The site on this target, an Immunity protein 30 domain-containing protein from Pseudomonadota, posed a problem of mixed chemistry. Hydrophobic and amide side chains on its strands lay near an acidic loop, so a binder had to cover nonpolar surface while accommodating groups that are costly to strip of water. The binder was a 116-residue nanobody (VHH), numbered sequentially along its chain rather than by an antibody scheme. All structures and outcomes below were computed from a structural model and remain unverified by experiment.

Target sequence: MNNALIMKEINKIISFCMVKGVQPSELAASIFESEYHHIESYKEGDKVVFVLSFIDRSEDDVSNIKMKYVYNESQQLISVNQKVNSGPYKIQWDRNQKLTDMLKSLAQMVPGDTALIDKLKDAIPNEFKDILYPHLKLVS

Starting nanobody sequence: EVQLVESGGGLVQAGGSLRLSCAASGSISFFLRIGWYRQAPGKQRVVVASIRSDGSTRYSNSVKGRFTISRDNAKNTVYLQMNSLKPEDTAVYYCWLLNLFMKRYWGQGTQVTVSS

The starting nanobody served as the current lead until a design improved on it. L32Y, in CDR1, gave what was likely a far better binder. The leucine had rested against M67 of the target. The tyrosine instead packed against target residues F54, D56, I65 and Q82 and formed a hydrogen bond to D56. A broad ring tipped with a hydroxyl plausibly suited this patch, where nonpolar side chains bordered a carboxylate. The mutation was carried forward.

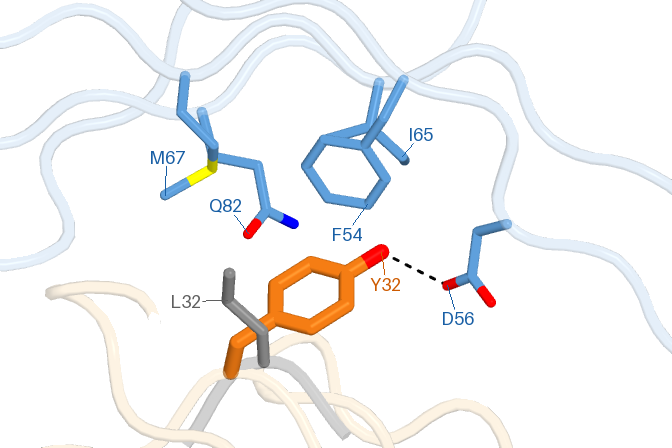
L32Y is shown with target residues F54, D56, I65, M67 and Q82, with the old side chain in gray, the new one in orange and the target's residues in blue. Throughout, dashed lines are the polar contacts of just the one model drawn; a bond that most other predictions lack is treated as absent in the text.

With R104N, in CDR3, predicted binding stayed about where it was. The arginine had formed salt bridges with E33 and E35 in a target loop, whereas the asparagine found no lasting partner. Elsewhere, binder N61 gained packing against target E59. The salt bridges apparently contributed little overall, as is common for ion pairs that compete with water. The current lead was retained.

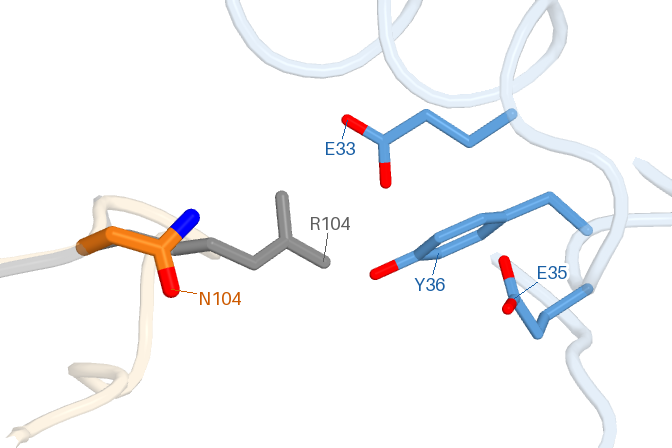
R104N is shown with target residues E33, E35 and Y36.

In comparison to the current lead, the design carrying L100M in CDR3 showed a large loss of predicted affinity. Both residues made a backbone hydrogen bond to target Y69 and packed against target Q92, so the contacts did not explain the loss. Leucine's compact, branched shape may have fitted better than the more flexible methionine. The mutation was discarded.

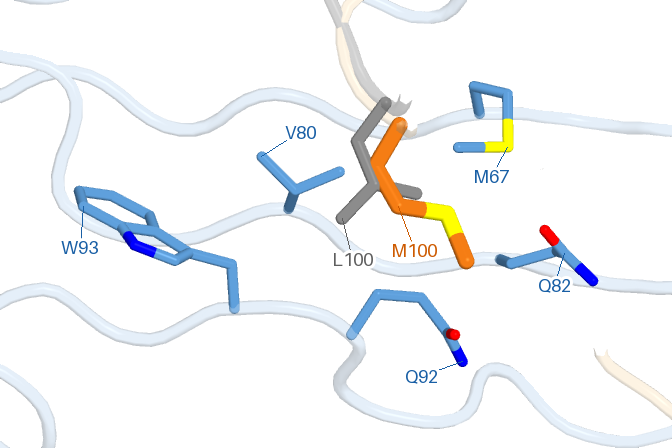
L100M is shown with target residues M67, V80, Q82, Q92 and W93.

Benchmarked against the current lead, R33M+R58Y ranked far lower for predicted binding. Binder R33, in CDR1, had formed a salt bridge with target D56. Binder R58, in CDR2, had paired with target D56 and D61, hydrogen-bonded to the D56 backbone and packed against D56 and S58. The variant could not be placed reliably on the target, so its contacts were unknown. Removing two positive charges facing an acidic surface was a plausible cause, but neither mutation could be blamed individually, and both were dropped.

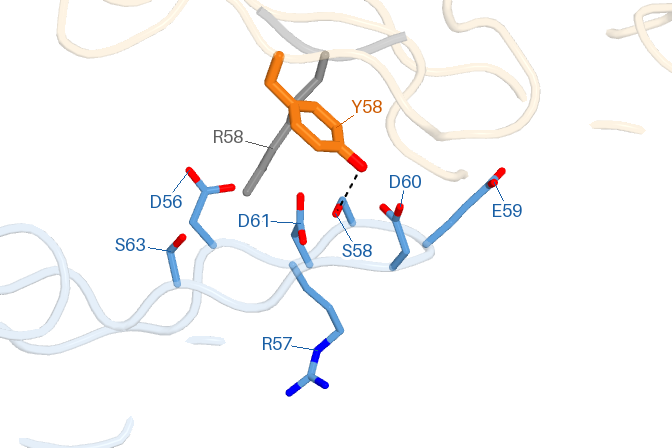
R58Y is shown with the target segment from D56 to D61 and with S63.

Once Y32N+R52H was introduced, the nanobody became a much weaker binder in the model. N32 made a hydrogen bond to target Q82 but lacked the tyrosine's packing and its bond to D56. In CDR2, R52 had formed a salt bridge with target D56, hydrogen-bonded to S63 and leaned on V84, while the shorter, mostly neutral histidine held no stable contact. Binder R58 and N61 also lost interactions along the acidic loop, although binder F30 and L100 gained packing against target K98 and W93, respectively. Weaker engagement around D56 probably mattered, but the two mutations were not separated. Neither was kept.

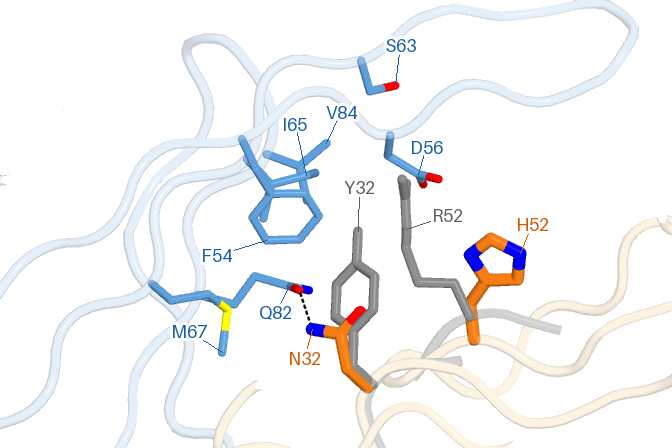
Y32N+R52H is shown with target residues F54, D56, S63, I65, M67, Q82 and V84.

Where F30N was made, in CDR1, predicted affinity climbed. The phenylalanine had packed against target W93, which the asparagine only grazed. Meanwhile, binder F101 gained packing against that tryptophan, and binder N61 against target E59. The smaller residue may have let CDR3 settle against W93, an exchange that would account for a lost contact being beneficial. This design became the current lead.

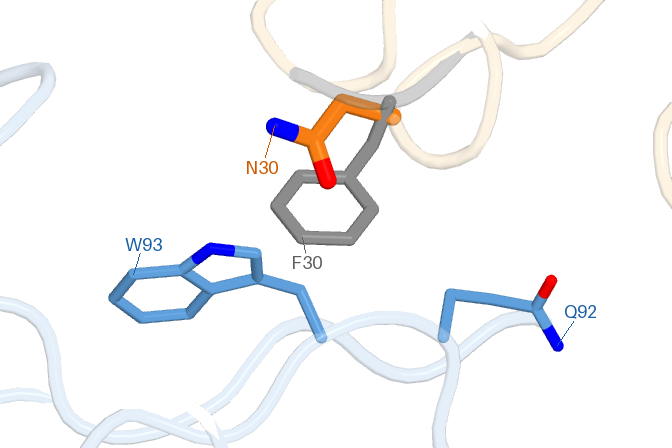
F30N is shown with target residues Q92 and W93.

L100H gave what was likely a far poorer binder than the current lead. The histidine preserved the backbone hydrogen bond to target Y69 and the packing against Q92, and it added packing against M67 and a hydrogen bond to Q92. These additions offered no explanation for the decline. Partly burying a polar ring may have been costly, and together with the methionine result this suggested a preference for leucine's particular shape. L100 was retained.

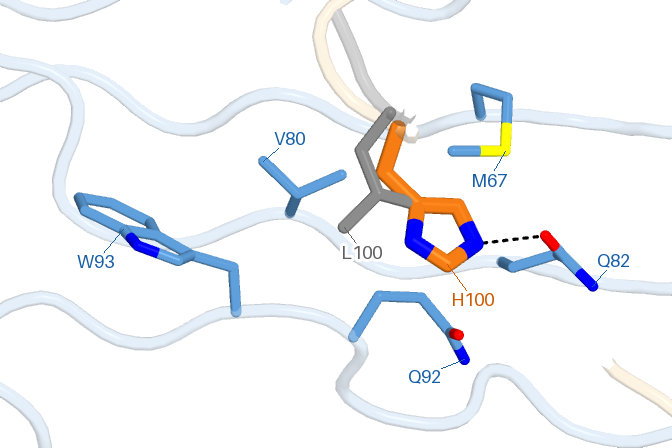
L100H is shown with target residues M67, V80, Q82, Q92 and W93.

For R33I+L100G, computed binding became much worse. No trustworthy arrangement of the complex emerged. Isoleucine could not reproduce the salt bridge from binder R33 to target D56, and glycine had no side chain to lay against target Q92. Glycine could also have loosened the CDR3 backbone that bonded to target Y69. Either mutation might have been responsible, and the pair was discarded.

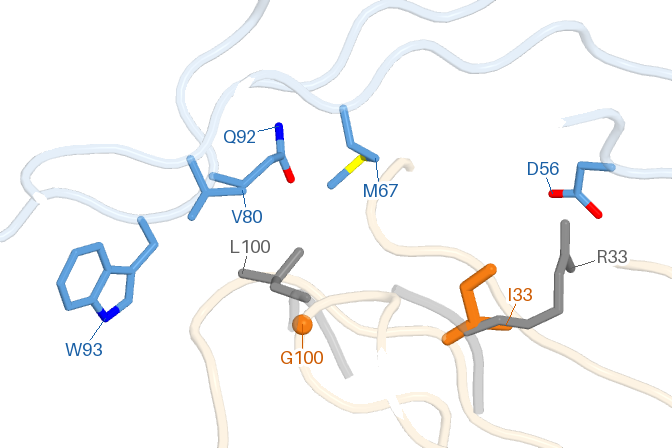
R33I+L100G is laid onto the earlier design's pose and shown with target residues D56, M67, V80, Q92 and W93.

Relative to the current lead, the design carrying T57I in CDR2 showed essentially no change in predicted affinity. Neither threonine nor isoleucine made a persistent contact with the target, which was consistent with a position outside the interface. The current lead was unchanged.

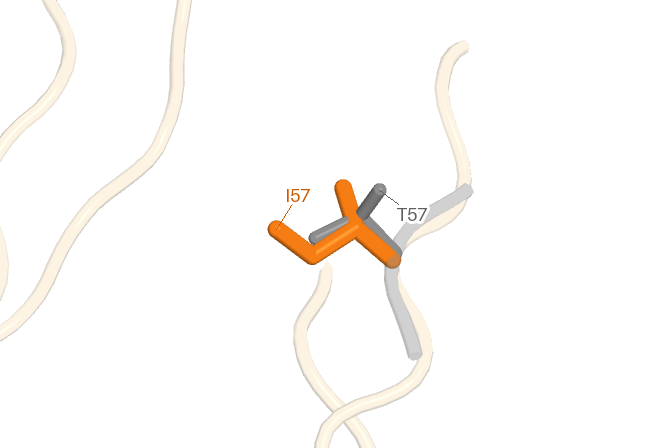
T57I is shown with no target residue close enough to be drawn.

Set against the current lead, S53N+T57I ranked higher for predicted binding. In CDR2, S53 had hydrogen-bonded to target Q82, and the asparagine kept that bond while also reaching target Q92. An amide can both donate and accept hydrogen bonds, making it a natural partner for neighboring glutamines. I57 again stayed clear of the target and had been neutral alone, so the gain most likely came from S53N. Both mutations were carried forward.

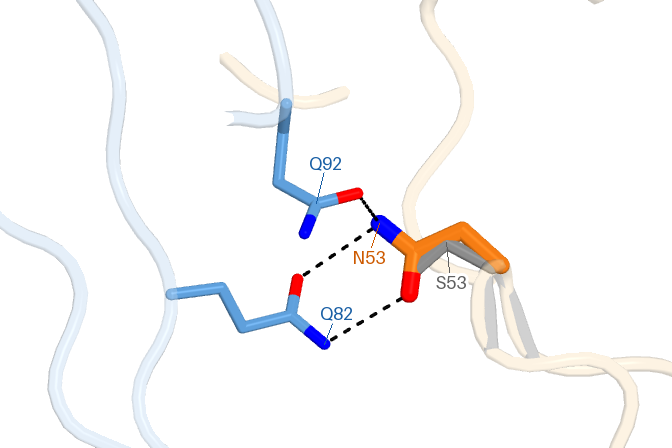
S53N is shown with target residues Q82 and Q92.

Once the reversion Y32L was introduced, the nanobody was predicted to bind much more weakly. The leucine packed against target F54 and M67 but gave up the tyrosine's contacts with D56, I65 and Q82. Binder R58 also lost its salt bridge, packing and backbone hydrogen bond with target D56. This suggested that the tyrosine helped to hold D56 in a position that suited the arginine as well. Y32 was kept.

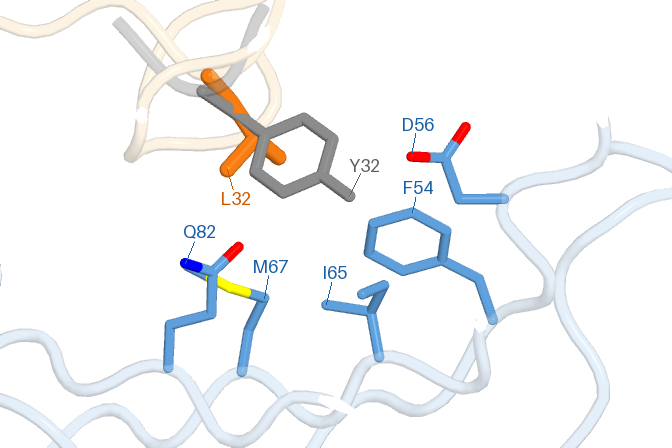
Y32L is shown with target residues F54, D56, I65, M67 and Q82.

Where F31I+Y32L was made, modelled affinity fell sharply. CDR1 position 31 had no sustained target contact as either residue. L32 touched only target M67, and binder R58 again lost its hold on target D56. Because Y32L alone had produced a large loss, it sufficed to explain this one, and F31I provided no evident rescue. Neither mutation was adopted.

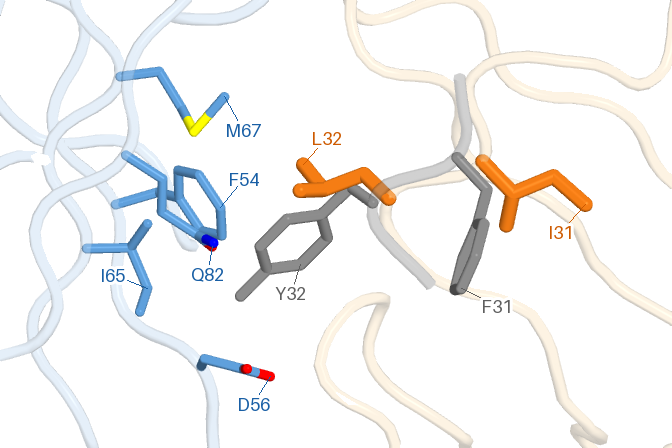
F31I+Y32L is shown with target residues F54, D56, I65, M67 and Q82.

R33T+M102D gave what was likely a much poorer binder than the current lead. Binder M102, in CDR3, had nestled among target L27, Y36, L52 and F54, and binder R33 had paired with target D56. The model did not settle on a dependable binding geometry for the variant. An aspartate in that hydrophobic pocket would be expected to carry a heavy desolvation cost, while threonine could not supply the arginine's charge. Their separate effects were unresolved, and both were dropped.

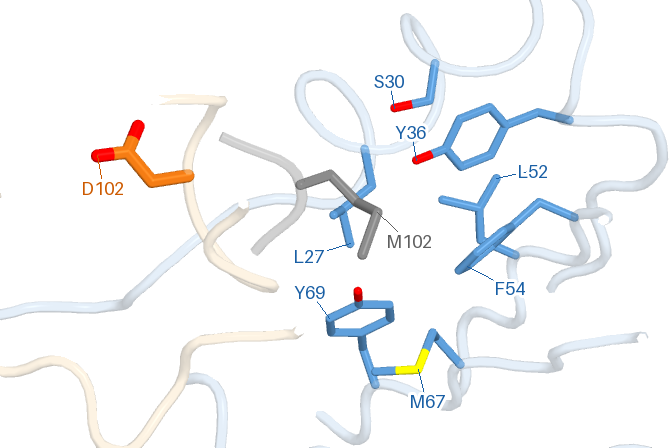
M102D is laid onto the earlier design's pose and shown with target residues L27, S30, Y36, L52, F54, M67 and Y69.

With Y32I, predicted binding became far worse. Like leucine, isoleucine packed against target F54 and M67 and could not replace the tyrosine's hydrogen bond to D56. Binder R33 gained packing against D56, but binder R58 lost its packing and backbone hydrogen bond there, and binder N61 no longer rested on target E59. Hydrophobicity alone therefore seemed insufficient at position 32, and the tyrosine stayed.

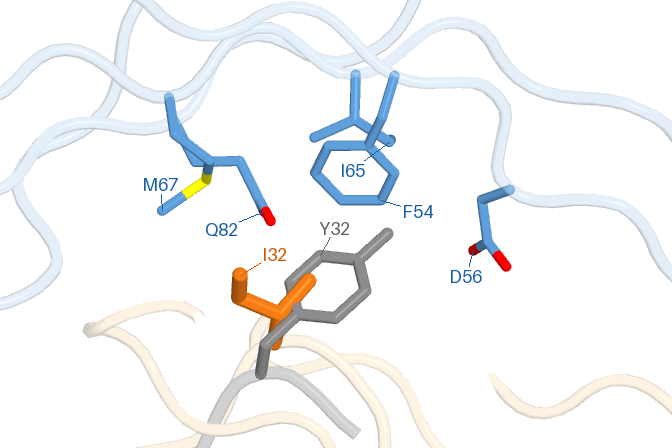
Y32I is shown with target residues F54, D56, I65, M67 and Q82.

Compared with the current lead, the design carrying N53Y showed a large drop in expected affinity. The tyrosine packed against target Q82 and Q92 and still hydrogen-bonded to Q82, but the bond to Q92 disappeared. Binder M102 gained a contact with target M67, while Y32 lost its contact with target I65, R52 its bond to target S63, and R58 its bond to the target D56 backbone. The ring was probably too bulky for a place that had accepted serine and asparagine, and so disturbed neighboring interactions. N53 was retained.

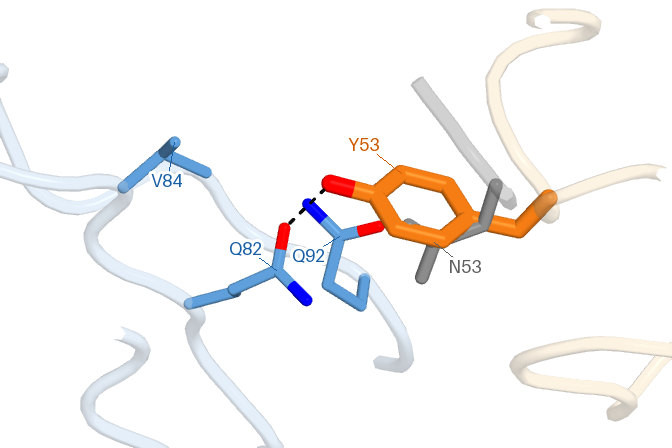
N53Y is shown with target residues Q82, V84 and Q92.

Benchmarked against the current lead, F101H, in CDR3, ranked lower for predicted binding. The phenylalanine had packed against target V22, L77, V80 and W93, of which the histidine kept only V22. The adjacent binder M102 gained contact with target M67 but lost L27 and L52. A smaller, more polar ring apparently filled this hydrophobic recess less well, and the mutation was not kept.

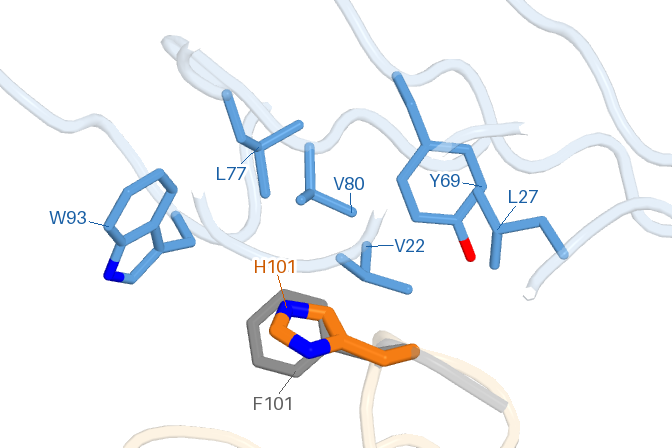
F101H is shown with target residues V22, L27, Y69, L77, V80 and W93.

Once N30R+R104F was introduced, the nanobody became a far weaker binder in the model. N30 had only brushed target W93 and K98, whereas the arginine brought a positive charge close to that lysine. R104 had by then made only marginal contact with target E33, E35 and Y36, and the phenylalanine made no lasting contact. Binder F101 also lost its packing against target W93, and binder M102 against target L52. Charge repulsion and crowding at position 30 were plausible causes, given the earlier tolerance of R104N, but a contribution from R104F could not be excluded. Both mutations were discarded.

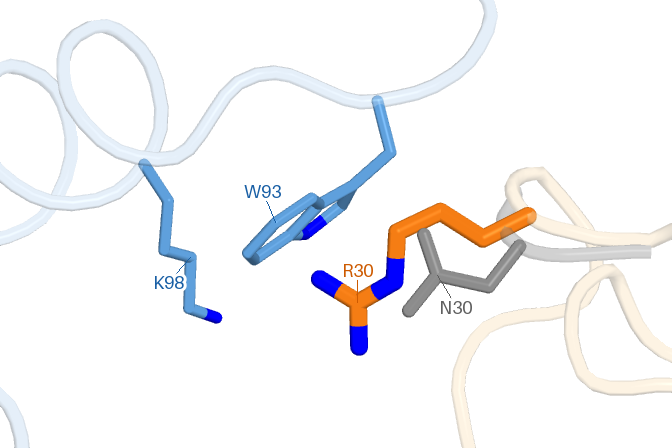
N30R is shown with target residues W93 and K98.

The best design overall carried F30N+L32Y+S53N+T57I. It was predicted to bind far better than the starting nanobody, and its interface was modelled with confidence.

Final nanobody sequence: EVQLVESGGGLVQAGGSLRLSCAASGSISNFYRIGWYRQAPGKQRVVVASIRNDGSIRYSNSVKGRFTISRDNAKNTVYLQMNSLKPEDTAVYYCWLLNLFMKRYWGQGTQVTVSS

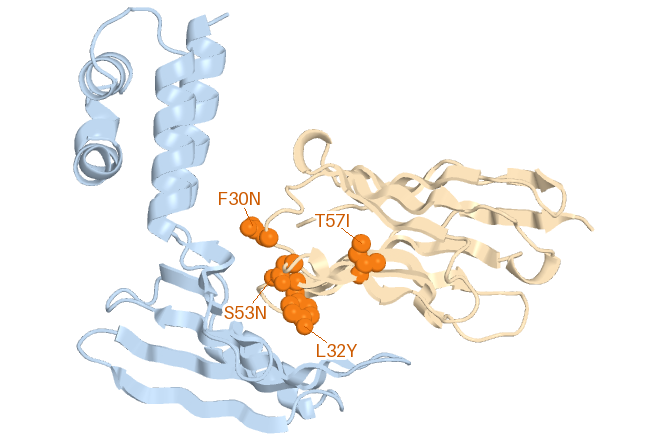
The whole final complex is shown with the target in pale blue, the binder in pale orange and the side chains that differ from the start as orange spheres.

Taken together, the predictions favored a binder organized around target D56. Tyrosine at binder position 32 supplied both a hydrogen bond to that aspartate and packing against the surrounding strands. Arginines at binder positions 33, 52 and 58 supplied complementary charge, although they were only ever replaced alongside another mutation. Binder N61 and K64 extended the interface to target E59 and D60, and binder K103 paired with target E26, but these positions were not tested. A small amide was favored at binder position 53, where it linked target Q82 and Q92, and at position 30, where it may have left room beside target W93. In CDR3, the predictions favored leucine at 100, a nonpolar aromatic ring at 101 and, less directly, a hydrophobic side chain at 102. Binder position 57 tolerated isoleucine, and position 104 tolerated asparagine. The predictions argued against aliphatic residues at 32, a bulky ring at 53, methionine or histidine at 100 and histidine at 101. On evidence from paired mutations only, they also disfavored removing positive charge near target D56, burying an acid at binder position 102 and placing a positive charge beside target K98.